# Antibody Fv variants against ribosomal protein uL29

The target was the archaeal large ribosomal subunit protein uL29.

Target sequence: MPILRMSQIREMSREDQERRLEEFRTELSKVKTMIKAGGSIENPGRVKALKKTIARVLTVMREEELAS

Starting Fv, with heavy (H:) and light (L:) chains each numbered sequentially: VH: QVQLVQSGAEVKKPGSSVKVSCKASGGTFSTSWIHWVRQAPGQGLEWMGGIFVGFDDTDYNQRFKGRVTITADESTSTAYMELSSLRSEDTAVYYCARPADDEYTASTWAYWGQGTLVTVSS VL: DIVMTQTPLSLSVTPGQPASISCRSSQSLSSEKKITYVHWYLQKPGQSPQLLIYFGSKRFSGVPDRFSGSGSGTDFTLKISRVEAEDVGVYYCMQGWSDPITFGQGTKLEIK

This is the structural model for those sequences.
């Protein structure tokens, strides 16, 4: 399941969408760095949830651009 | 410019499985959604599920959950839909579709494959 | 699941006359930003569906201007100002608001 529902993302301002996207991308990058350094993932479902949420935020942002 | 070419028609027995391919050319495969839609003879369109290729992230219609598996192979630019435990009601034309935009749009499907007829009969 | 209900299910139209197809959803498909997540497709006989109208009112590239879409909330309309013989086929509305993605039942357009 994604961290955010589509309805939540659609209610956000573009500024908030961009901020949350940056936060999720940063978290995903930190997790990937920890794996490369030989660390283990305490919550392997988190990586999947982050990826899904990033895809949903980008999808909503692009659809709003196409609709305007 | 973007073209989606699907595998050929199949005749299957009840209880078996079918795997339909959808080869994309043109555009960017890794950042696109590929959706699967079926249409039984004389009936309307039914969304089965979709995949965001780059994250290998799938969404399924709950009506098919447990019987449908959607995958993609970036090296061949090909998406696949496998439907298991086939019944006569699964006789339909199966389409793949993708958005016009190369990135992240989920619902504005401008490009459709030609369709693949799957006939399930004893 | 969001139910999309089309009316009429069948239309027979004299060439040159207008046609109107209604689609009603079981819940609102318009965001607070006034974006409407409804798309319209035409499936001509023997062909794959083709995109006509997206986000309620935008015409896809190459679609003649005699096609128009309107509506918001739960009520949406596709209009053809002057029906031509090439417009024959089945018209579907589709919602892109929430999973599962769902279609209307289709409206078959025929020439009288």
């Amino acid at each position: 399941m994604p961290i955010l529902r589509m309805s939540q993302i659609r209610e956000m301002s573009r500024e908030d969408q961009e901020r949350r996207l940056e936060e999720f991308r940063t978290e995903l990058s930190k997790v990937k760095t920890m794996i490369k350094a030989g660390g283990s993932i305490e919550n392997p479902g988190r990586v999947k949830a982050l990826k899904k949420t990033i895809a949903r935020v980008l999808t909503v942002m692009r659809e709003e651009e196409l609709a305007s | 410019q973007v073209q989606l070419v699907q595998s050929g028609a199949e005749v299957k027995k009840p209880g078996s499985s079918v795997k339909v391919s959808c080869k994309a050319s043109g555009g960017t495969f890794s950042t696109s959604w590929i959706h699967w839609v079926r249409q039984a003879p004389g009936q309307g369109l039914e969304w089965m599920g979709g995949i965001f290729v780059g994250f290998d992230d799938t969404d399924y219609n709950q009506r098919f959950k447990g019987r449908v598996t959607i995958t993609a192979d970036e090296s061949t630019s090909t998406a696949y839909m496998e439907l298991s435990s086939l019944r006569s009601e699964d006789t339909a034309v199966y389409y793949c579709a993708r958005p016009a935009d190369d990135e992240y749009t989920a619902s504005t499907w401008a490009y459709w494959g030609q369709g693949t007829l799957v006939t399930v009969s004893s | 699941d969001i139910v999309m209900t089309q009316t009429p299910l069948s239309l027979s139209v004299t060439p040159g006359q207008p046609a109107s197809i209604s689609c009603r959803s079981s819940q609102s498909l318009s965001s607070e930003k006034k974006i409407t997540y409804v798309h319209w497709y035409l499936q001509k006989p023997g062909q794959s569906p083709q995109l006509l109208i997206y986000f309620g009112s935008k015409r896809f590239s190459g679609v003649p201007d005699r096609f128009s879409g309107s509506g918001s909330g739960t009520d949406f309309t596709l209009k053809i100002s002057r029906v031509e013989a090439e417009d024959v086929g089945v018209y579907y509305c589709m919602q892109g608001w929430s999973d599962p993605i769902t279609f209307g039942q289709g409206t078959k357009l025929e020439i009288k």

All structures and outcomes here were computed, and none was measured in an experiment.

## 1. L:Phe55

Aspartate in place of L:Phe55, in CDR-L2, gave a large predicted loss against the starting design. The phenyl ring had rested on target Glu63, Leu66 and Ala67, whereas the variant could not be placed reliably on the target. A carboxylate probably suited neither the nonpolar patch nor the neighbouring glutamate. The starting design remained the incumbent.

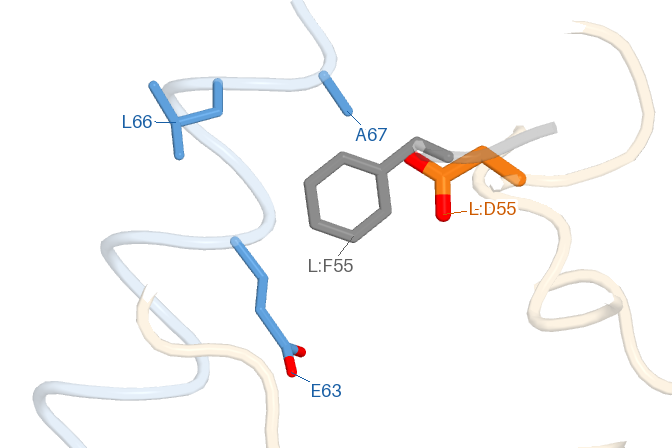
Aspartate (orange) in place of L:Phe55 (gray), with target Glu63, Leu66 and Ala67 in blue. Here and below, any dashes link polar atoms that lie close in one sampled model; some don't hold up in repeat predictions, and the text doesn't count them.

## 2. L:Gly96

With aspartate in place of L:Gly96, in CDR-L3, predicted binding was about the same. The backbone hydrogen bond to target Arg10 survived, but the new acid lay near target Glu63, and H:Asp101 and H:Thr105 stopped packing against target Arg62. These apparent drawbacks had little net effect, and the change was not kept.

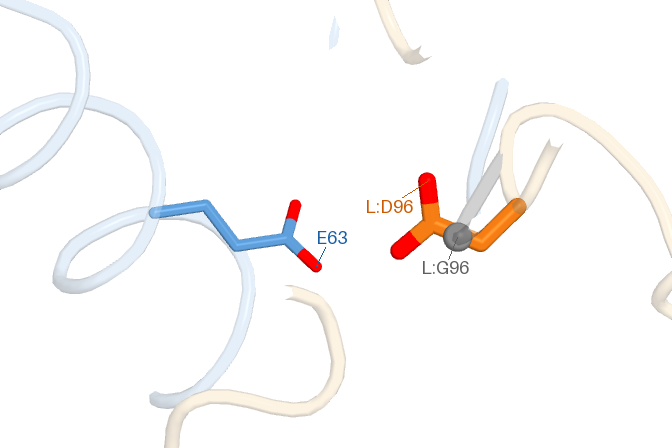
Aspartate in place of L:Gly96, with target Glu63.

## 3. H:Ala106

The variant with lysine in place of H:Ala106, in CDR-H3, was predicted to bind better and became the incumbent. Lysine kept alanine's backbone hydrogen bond to target Glu63, while H:Thr105 gained packing against that glutamate and H:Ser107 lost its hydrogen bond to it. The new positive charge also sat near target Arg56, so the contacts did not readily explain the gain.

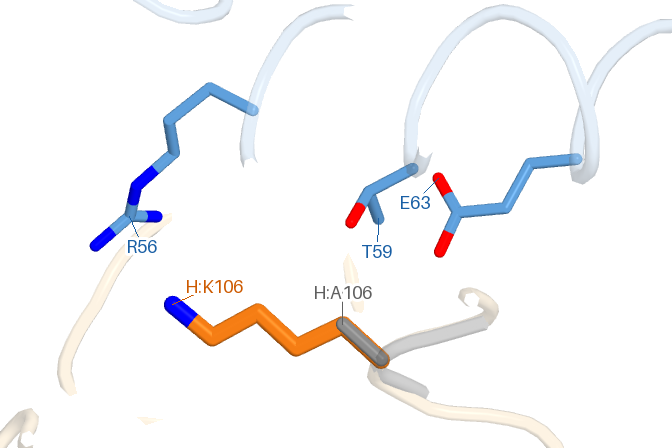
Lysine in place of H:Ala106, with target Arg56, Thr59 and Glu63.

## 4. H:Asp102 and H:Ser107

Proline in place of H:Asp102 and histidine in place of H:Ser107, both in CDR-H3, had a neutral predicted effect. Proline packed against target Arg62 and Leu66, where aspartate had made no lasting contact. Histidine hydrogen-bonded to target Glu63, which serine had only grazed. However, H:Thr105 lost its packing and H:Lys106 its backbone bond with that glutamate, perhaps cancelling the additions. Neither change was kept.

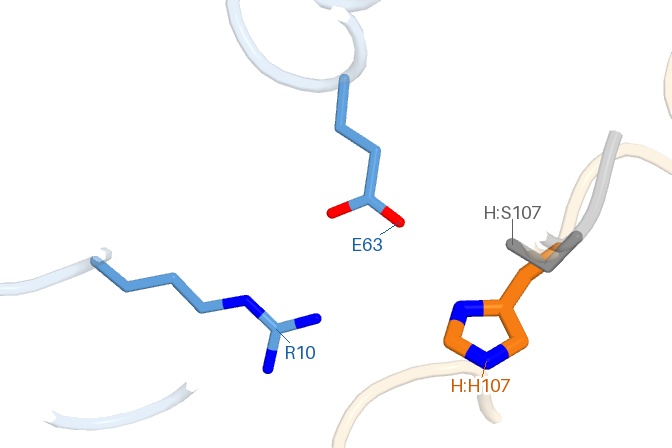
Histidine in place of H:Ser107, with target Arg10 and Glu63.

## 5. L:Gly96

For arginine in place of L:Gly96, the predicted effect was strongly negative. The incumbent's glycine only brushed target Arg10. Arginine made a backbone hydrogen bond to it but brought two positive charges together. L:Lys33 lost its bond to the target Arg10 backbone, and H:Thr105 and H:Lys106 lost contacts with target Glu63. Since aspartate had been tolerated here, charge seemed a likelier cause than simply adding a side chain.

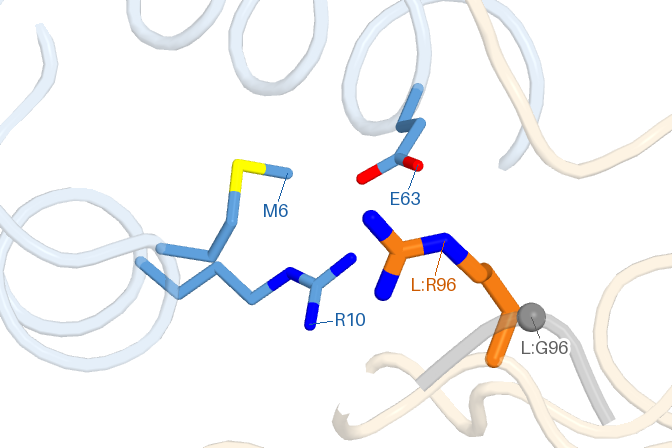
Arginine in place of L:Gly96, with target Met6, Arg10 and Glu63.

## 6. L:Tyr37 and L:Lys58

Histidine in place of L:Tyr37 (CDR-L1), together with tyrosine in place of L:Lys58 (CDR-L2), produced a predicted loss. Histidine retained packing against target Arg10 but not Glu63. Lysine had lain along target Leu66 and Ala67 and bonded to the Ser68 backbone, while its replacement packed and bonded only at Ala67. H:Thr58 gained a backbone bond to target Lys52, and H:Lys106 lost its own to target Glu63. Thinner coverage of the target's C-terminal end may have mattered, though neither change was isolated.

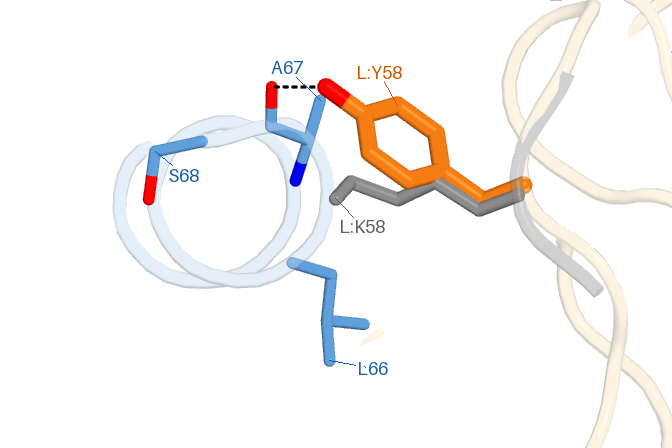
Tyrosine in place of L:Lys58, with target Leu66, Ala67 and Ser68.

## 7. H:Phe55

With aspartate in place of H:Phe55, in CDR-H2, the Fv was predicted to bind worse. The ring had packed against target Lys51 and Ile54, but aspartate scarcely reached target Lys51 and Ala55, and H:Thr105 slipped off target Glu63. Despite the nearby lysine, this part of the helix appeared to prefer nonpolar bulk to a short acid.

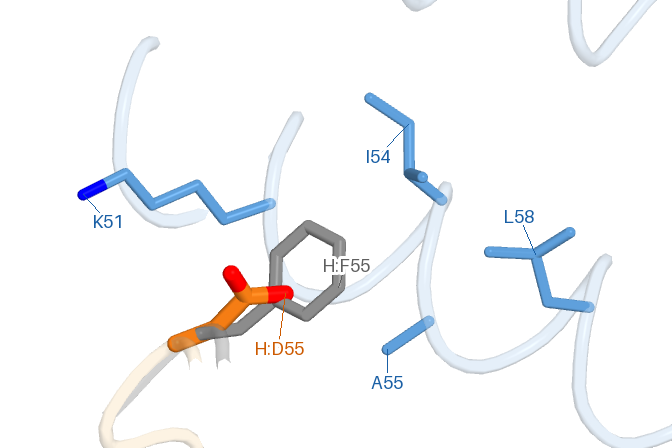
Aspartate in place of H:Phe55, with target Lys51, Ile54, Ala55 and Leu58.

## 8. L:Phe55

Tyrosine in place of L:Phe55 had a negative predicted effect. The ring still covered target Glu63, Leu66 and Ala67, but the glutamate lost its packing with H:Thr105 and its bond to the H:Lys106 backbone. The added hydroxyl may have disturbed that junction. Together with the aspartate result, this suggested a preference for a wholly nonpolar side chain.

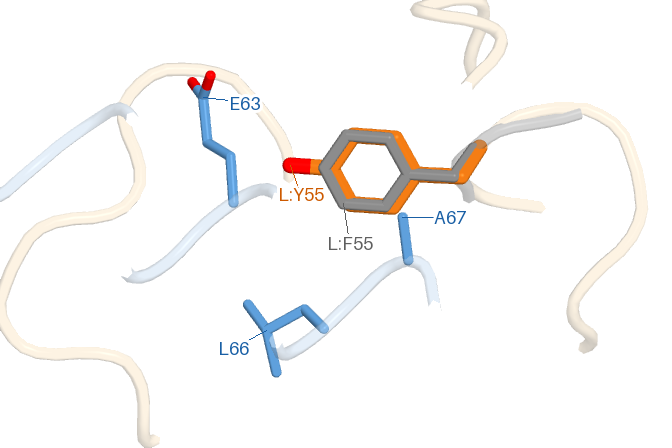
Tyrosine in place of L:Phe55, with target Glu63, Leu66 and Ala67.

## 9. H:Trp33 and L:Tyr37

Combining lysine in place of H:Trp33 (CDR-H1) with aspartate in place of L:Tyr37 led to a predicted loss. Lysine preserved tryptophan's hydrogen bond to target Thr59. Aspartate traded packing against target Arg10 and Glu63 for a salt bridge to the first and a like charge beside the second. H:Lys106 also came near target Arg10, and H:Thr58 gained a backbone bond to target Lys52. Repulsion or the removal of either ring could have outweighed the new bonds.

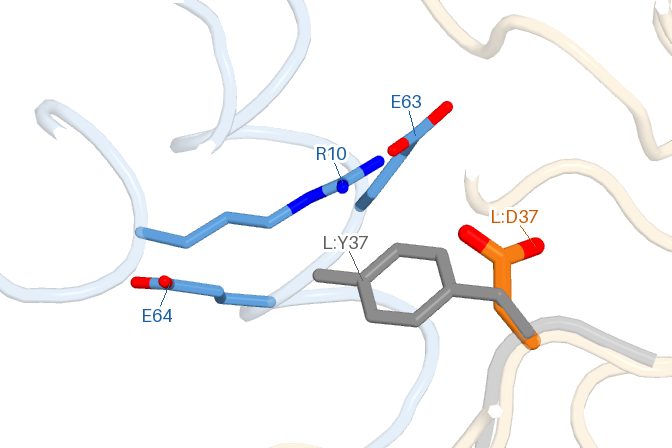
Aspartate in place of L:Tyr37, with target Arg10, Glu63 and Glu64.

## 10. H:Thr108

Isoleucine in place of H:Thr108, in CDR-H3, brought a predicted gain and joined H:Lys106 in the incumbent. Threonine had made no persistent target contact, and isoleucine only skimmed target Leu66. Elsewhere, H:Thr58 gained a backbone bond to target Lys52. A more hydrophobic neighbour may have suited the leucine, but so faint a contact left the cause uncertain.

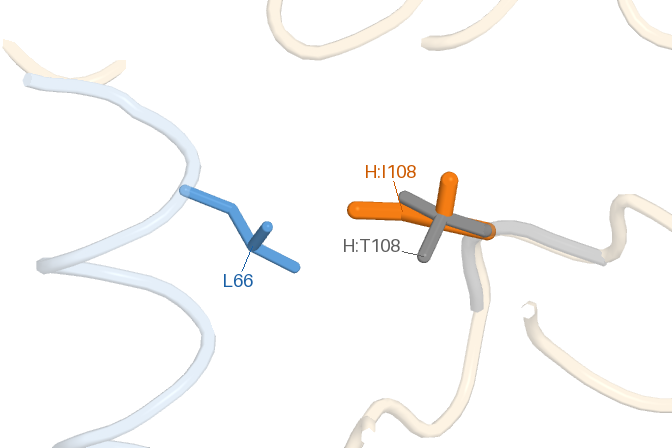
Isoleucine in place of H:Thr108, with target Leu66.

## 11. H:Thr58

Aspartate in place of H:Thr58, in CDR-H2, left predicted binding essentially unchanged, and the incumbent stood. Both residues hydrogen-bonded to target Lys52 through their backbone, and the added charge formed no salt bridge. Side-chain identity plausibly mattered little to a main-chain contact.

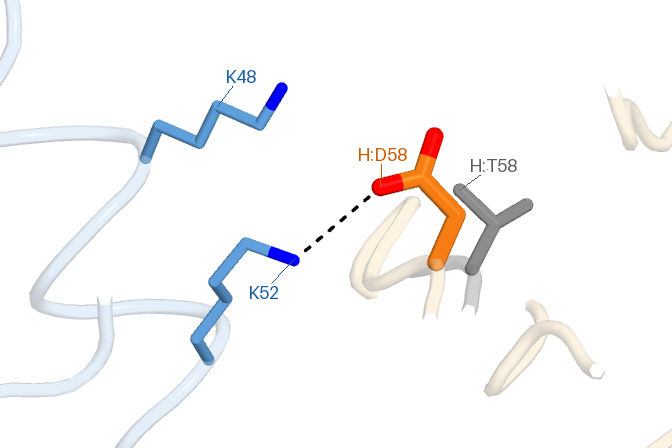
Aspartate in place of H:Thr58, with target Lys48 and Lys52.

## 12. H:Asp57

Proline in place of H:Asp57, also in CDR-H2, gave neither a predicted gain nor a loss and was set aside. Packing against target Lys52 remained, while salt bridges to target Lys52 and Arg56 disappeared. H:Asp59 paired with the same two residues, which may have made a second acid dispensable.

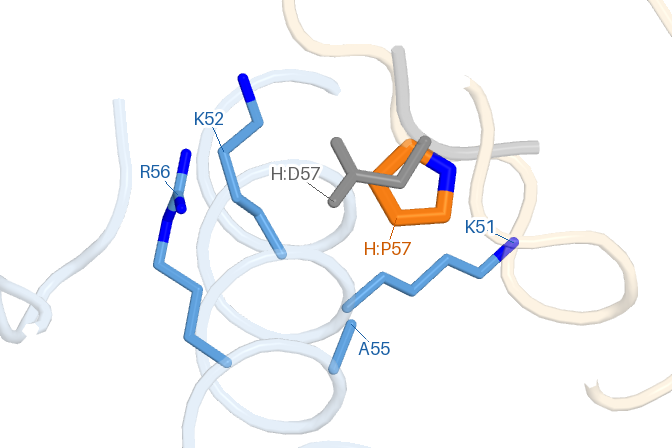
Proline in place of H:Asp57, with target Lys51, Lys52, Ala55 and Arg56.

## 13. H:Asp57 and L:Trp97

A variant with tyrosine in place of H:Asp57 and glutamate in place of L:Trp97 (CDR-L3) was predicted to bind about as well as the incumbent. Tyrosine lay across target Lys52, Ala55 and Arg56 and hydrogen-bonded to the arginine. The salt bridges from both H:Asp57 and H:Asp59 vanished, as did the H:Thr58 backbone bond. Glutamate kept tryptophan's backbone bond to target Arg10 without its packing. The tyrosine contacts may have balanced these losses, but neither change was carried forward.

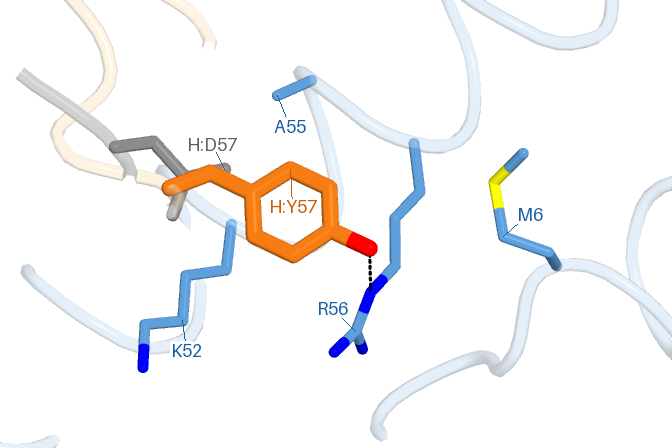
Tyrosine in place of H:Asp57, with target Met6, Lys52, Ala55 and Arg56.

## 14. H:Tyr104

For phenylalanine in place of H:Tyr104, in CDR-H3, the predicted effect was neutral. Either ring rested on target Leu58, and phenylalanine also showed a backbone hydrogen bond to target Thr59. The hydroxyl seemed to contribute little, and the incumbent kept its tyrosine.

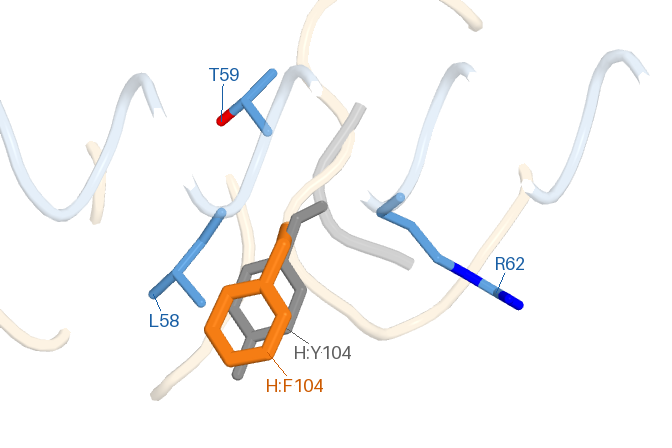
Phenylalanine in place of H:Tyr104, with target Leu58, Thr59 and Arg62.

## 15. H:Phe52

Asparagine in place of H:Phe52, in CDR-H2, made little difference to predicted binding and was not adopted. Packing against target Ala55 dwindled to a light touch. H:Trp33 lost its hydrogen bond to target Thr59 and H:Glu103 its salt bridge to target Arg62, while H:Asp101 gained packing against that arginine. An aromatic ring was apparently not essential here.

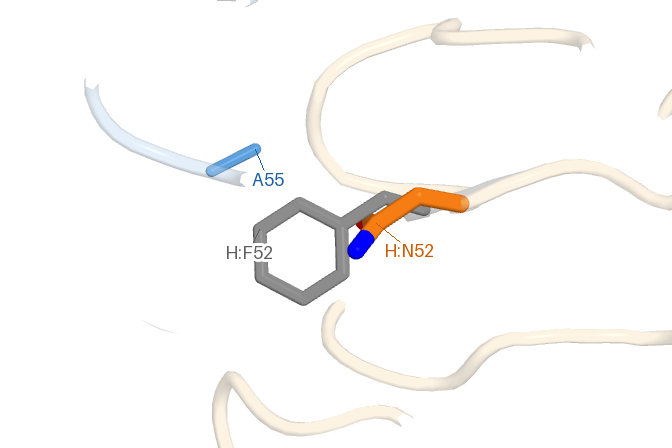
Asparagine in place of H:Phe52, with target Ala55.

## 16. H:Phe55 and L:Gly96

With leucine in place of H:Phe55 and lysine in place of L:Gly96, the Fv was predicted to bind far worse. Leucine reached only target Ala55, where the ring had also covered Lys51 and Ile54. Lysine kept the backbone bond to target Arg10, but H:Glu103 lost its salt bridge to target Arg62 and H:Lys106 its backbone bond to target Glu63. Reduced packing and a positive charge near target Arg10 both fitted earlier losses, though their shares could not be separated.

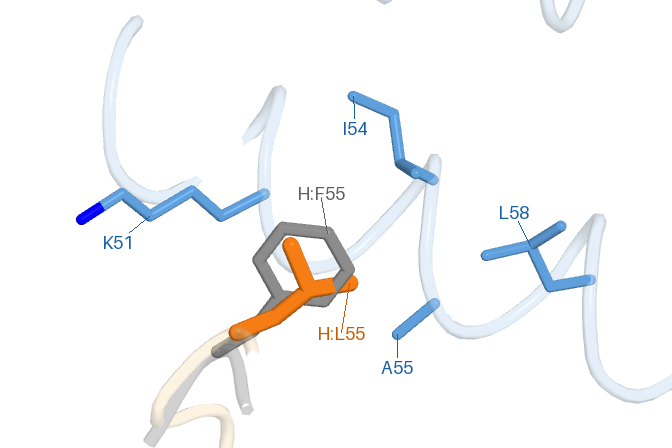
Leucine in place of H:Phe55, with target Lys51, Ile54, Ala55 and Leu58.

## 17. H:Phe52 and H:Glu103

Leucine in place of H:Phe52 and glutamine in place of H:Glu103 (CDR-H3) had a positive predicted effect, and both entered the incumbent. Leucine preserved the packing against target Ala55. Glutamine hardly met target Arg62, giving up glutamate's packing and salt bridge, while H:Asp101 settled against target Arg62 and Leu66. A better seating of the loop may have repaid the lost charge pair, but neither change could be credited alone.

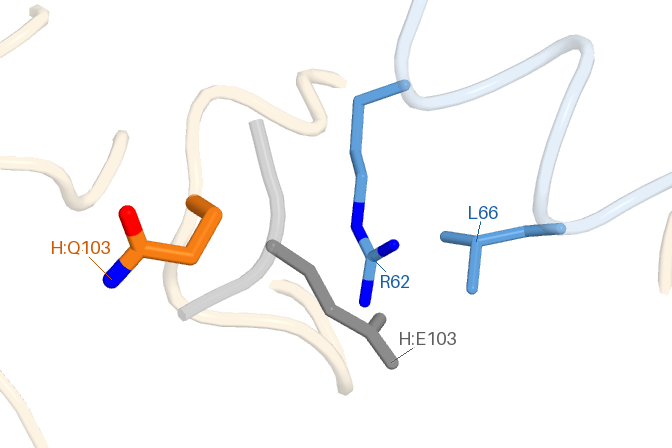
Glutamine in place of H:Glu103, with target Arg62 and Leu66.

## 18. L:Tyr54

Valine in place of L:Tyr54, a framework residue, left predicted binding level with the incumbent and was not retained. Tyrosine had only grazed target Leu66, and valine made no stable contact, although L:Lys58 gained a hydrogen bond to that leucine's backbone. The position seemed peripheral to the interface.

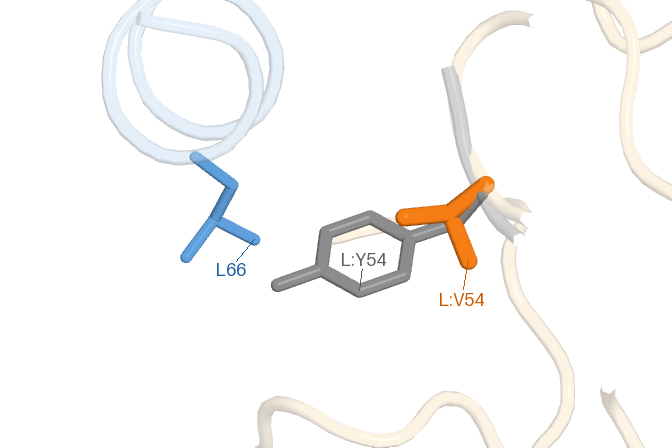
Valine in place of L:Tyr54, with target Leu66.

## The resulting design and the target's preferences

Variant 17 was the best overall and was predicted to bind far better than the start. It carried leucine in place of H:Phe52, glutamine in place of H:Glu103, lysine in place of H:Ala106 and isoleucine in place of H:Thr108. Its interface was modelled with confidence.

Final sequence: VH: QVQLVQSGAEVKKPGSSVKVSCKASGGTFSTSWIHWVRQAPGQGLEWMGGILVGFDDTDYNQRFKGRVTITADESTSTAYMELSSLRSEDTAVYYCARPADDQYTKSIWAYWGQGTLVTVSS VL: DIVMTQTPLSLSVTPGQPASISCRSSQSLSSEKKITYVHWYLQKPGQSPQLLIYFGSKRFSGVPDRFSGSGSGTDFTLKISRVEAEDVGVYYCMQGWSDPITFGQGTKLEIK

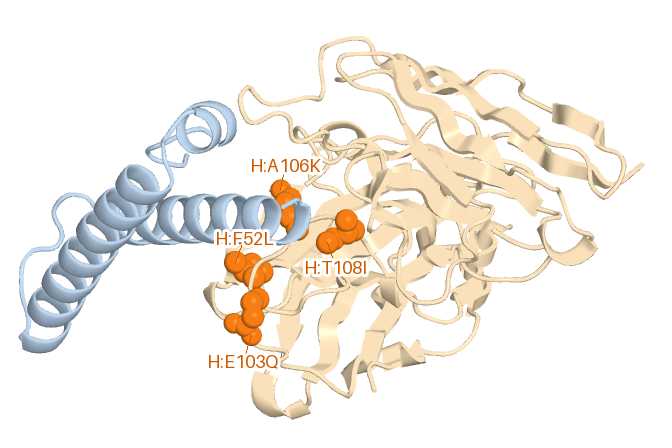
The final complex, with the target pale blue, the binder pale orange and side chains that differ from the start as orange spheres.

The predictions favored phenylalanine at two points along the target's C-terminal helix: H:Phe55 against target Lys51, Ile54, Ala55 and Leu58, and L:Phe55 against target Glu63, Leu66 and Ala67. Between them, either tyrosine or phenylalanine at H:104 served to cover target Leu58. CDR-H3 did best with lysine at H:106, hydrophobic isoleucine at H:108 and neutral glutamine at H:103, the last tested only alongside leucine at H:52. That loop held target Arg62 through H:Asp101, and target Glu63 through H:Thr105, H:Lys106 and H:Ser107.

Acids at H:57 and H:59 complemented target Lys52 and Arg56, although their salt bridges appeared replaceable. Around target Arg10, the preferred design kept the rings of L:Tyr37 and L:Trp97, and both paired variants that removed L:Tyr37 fared worse.

The predictions argued against a positive side chain at L:96, aspartate at H:55 or L:55, and even an added hydroxyl at L:55. Overall, they favored preserving nonpolar packing along the helix over adding charge pairs.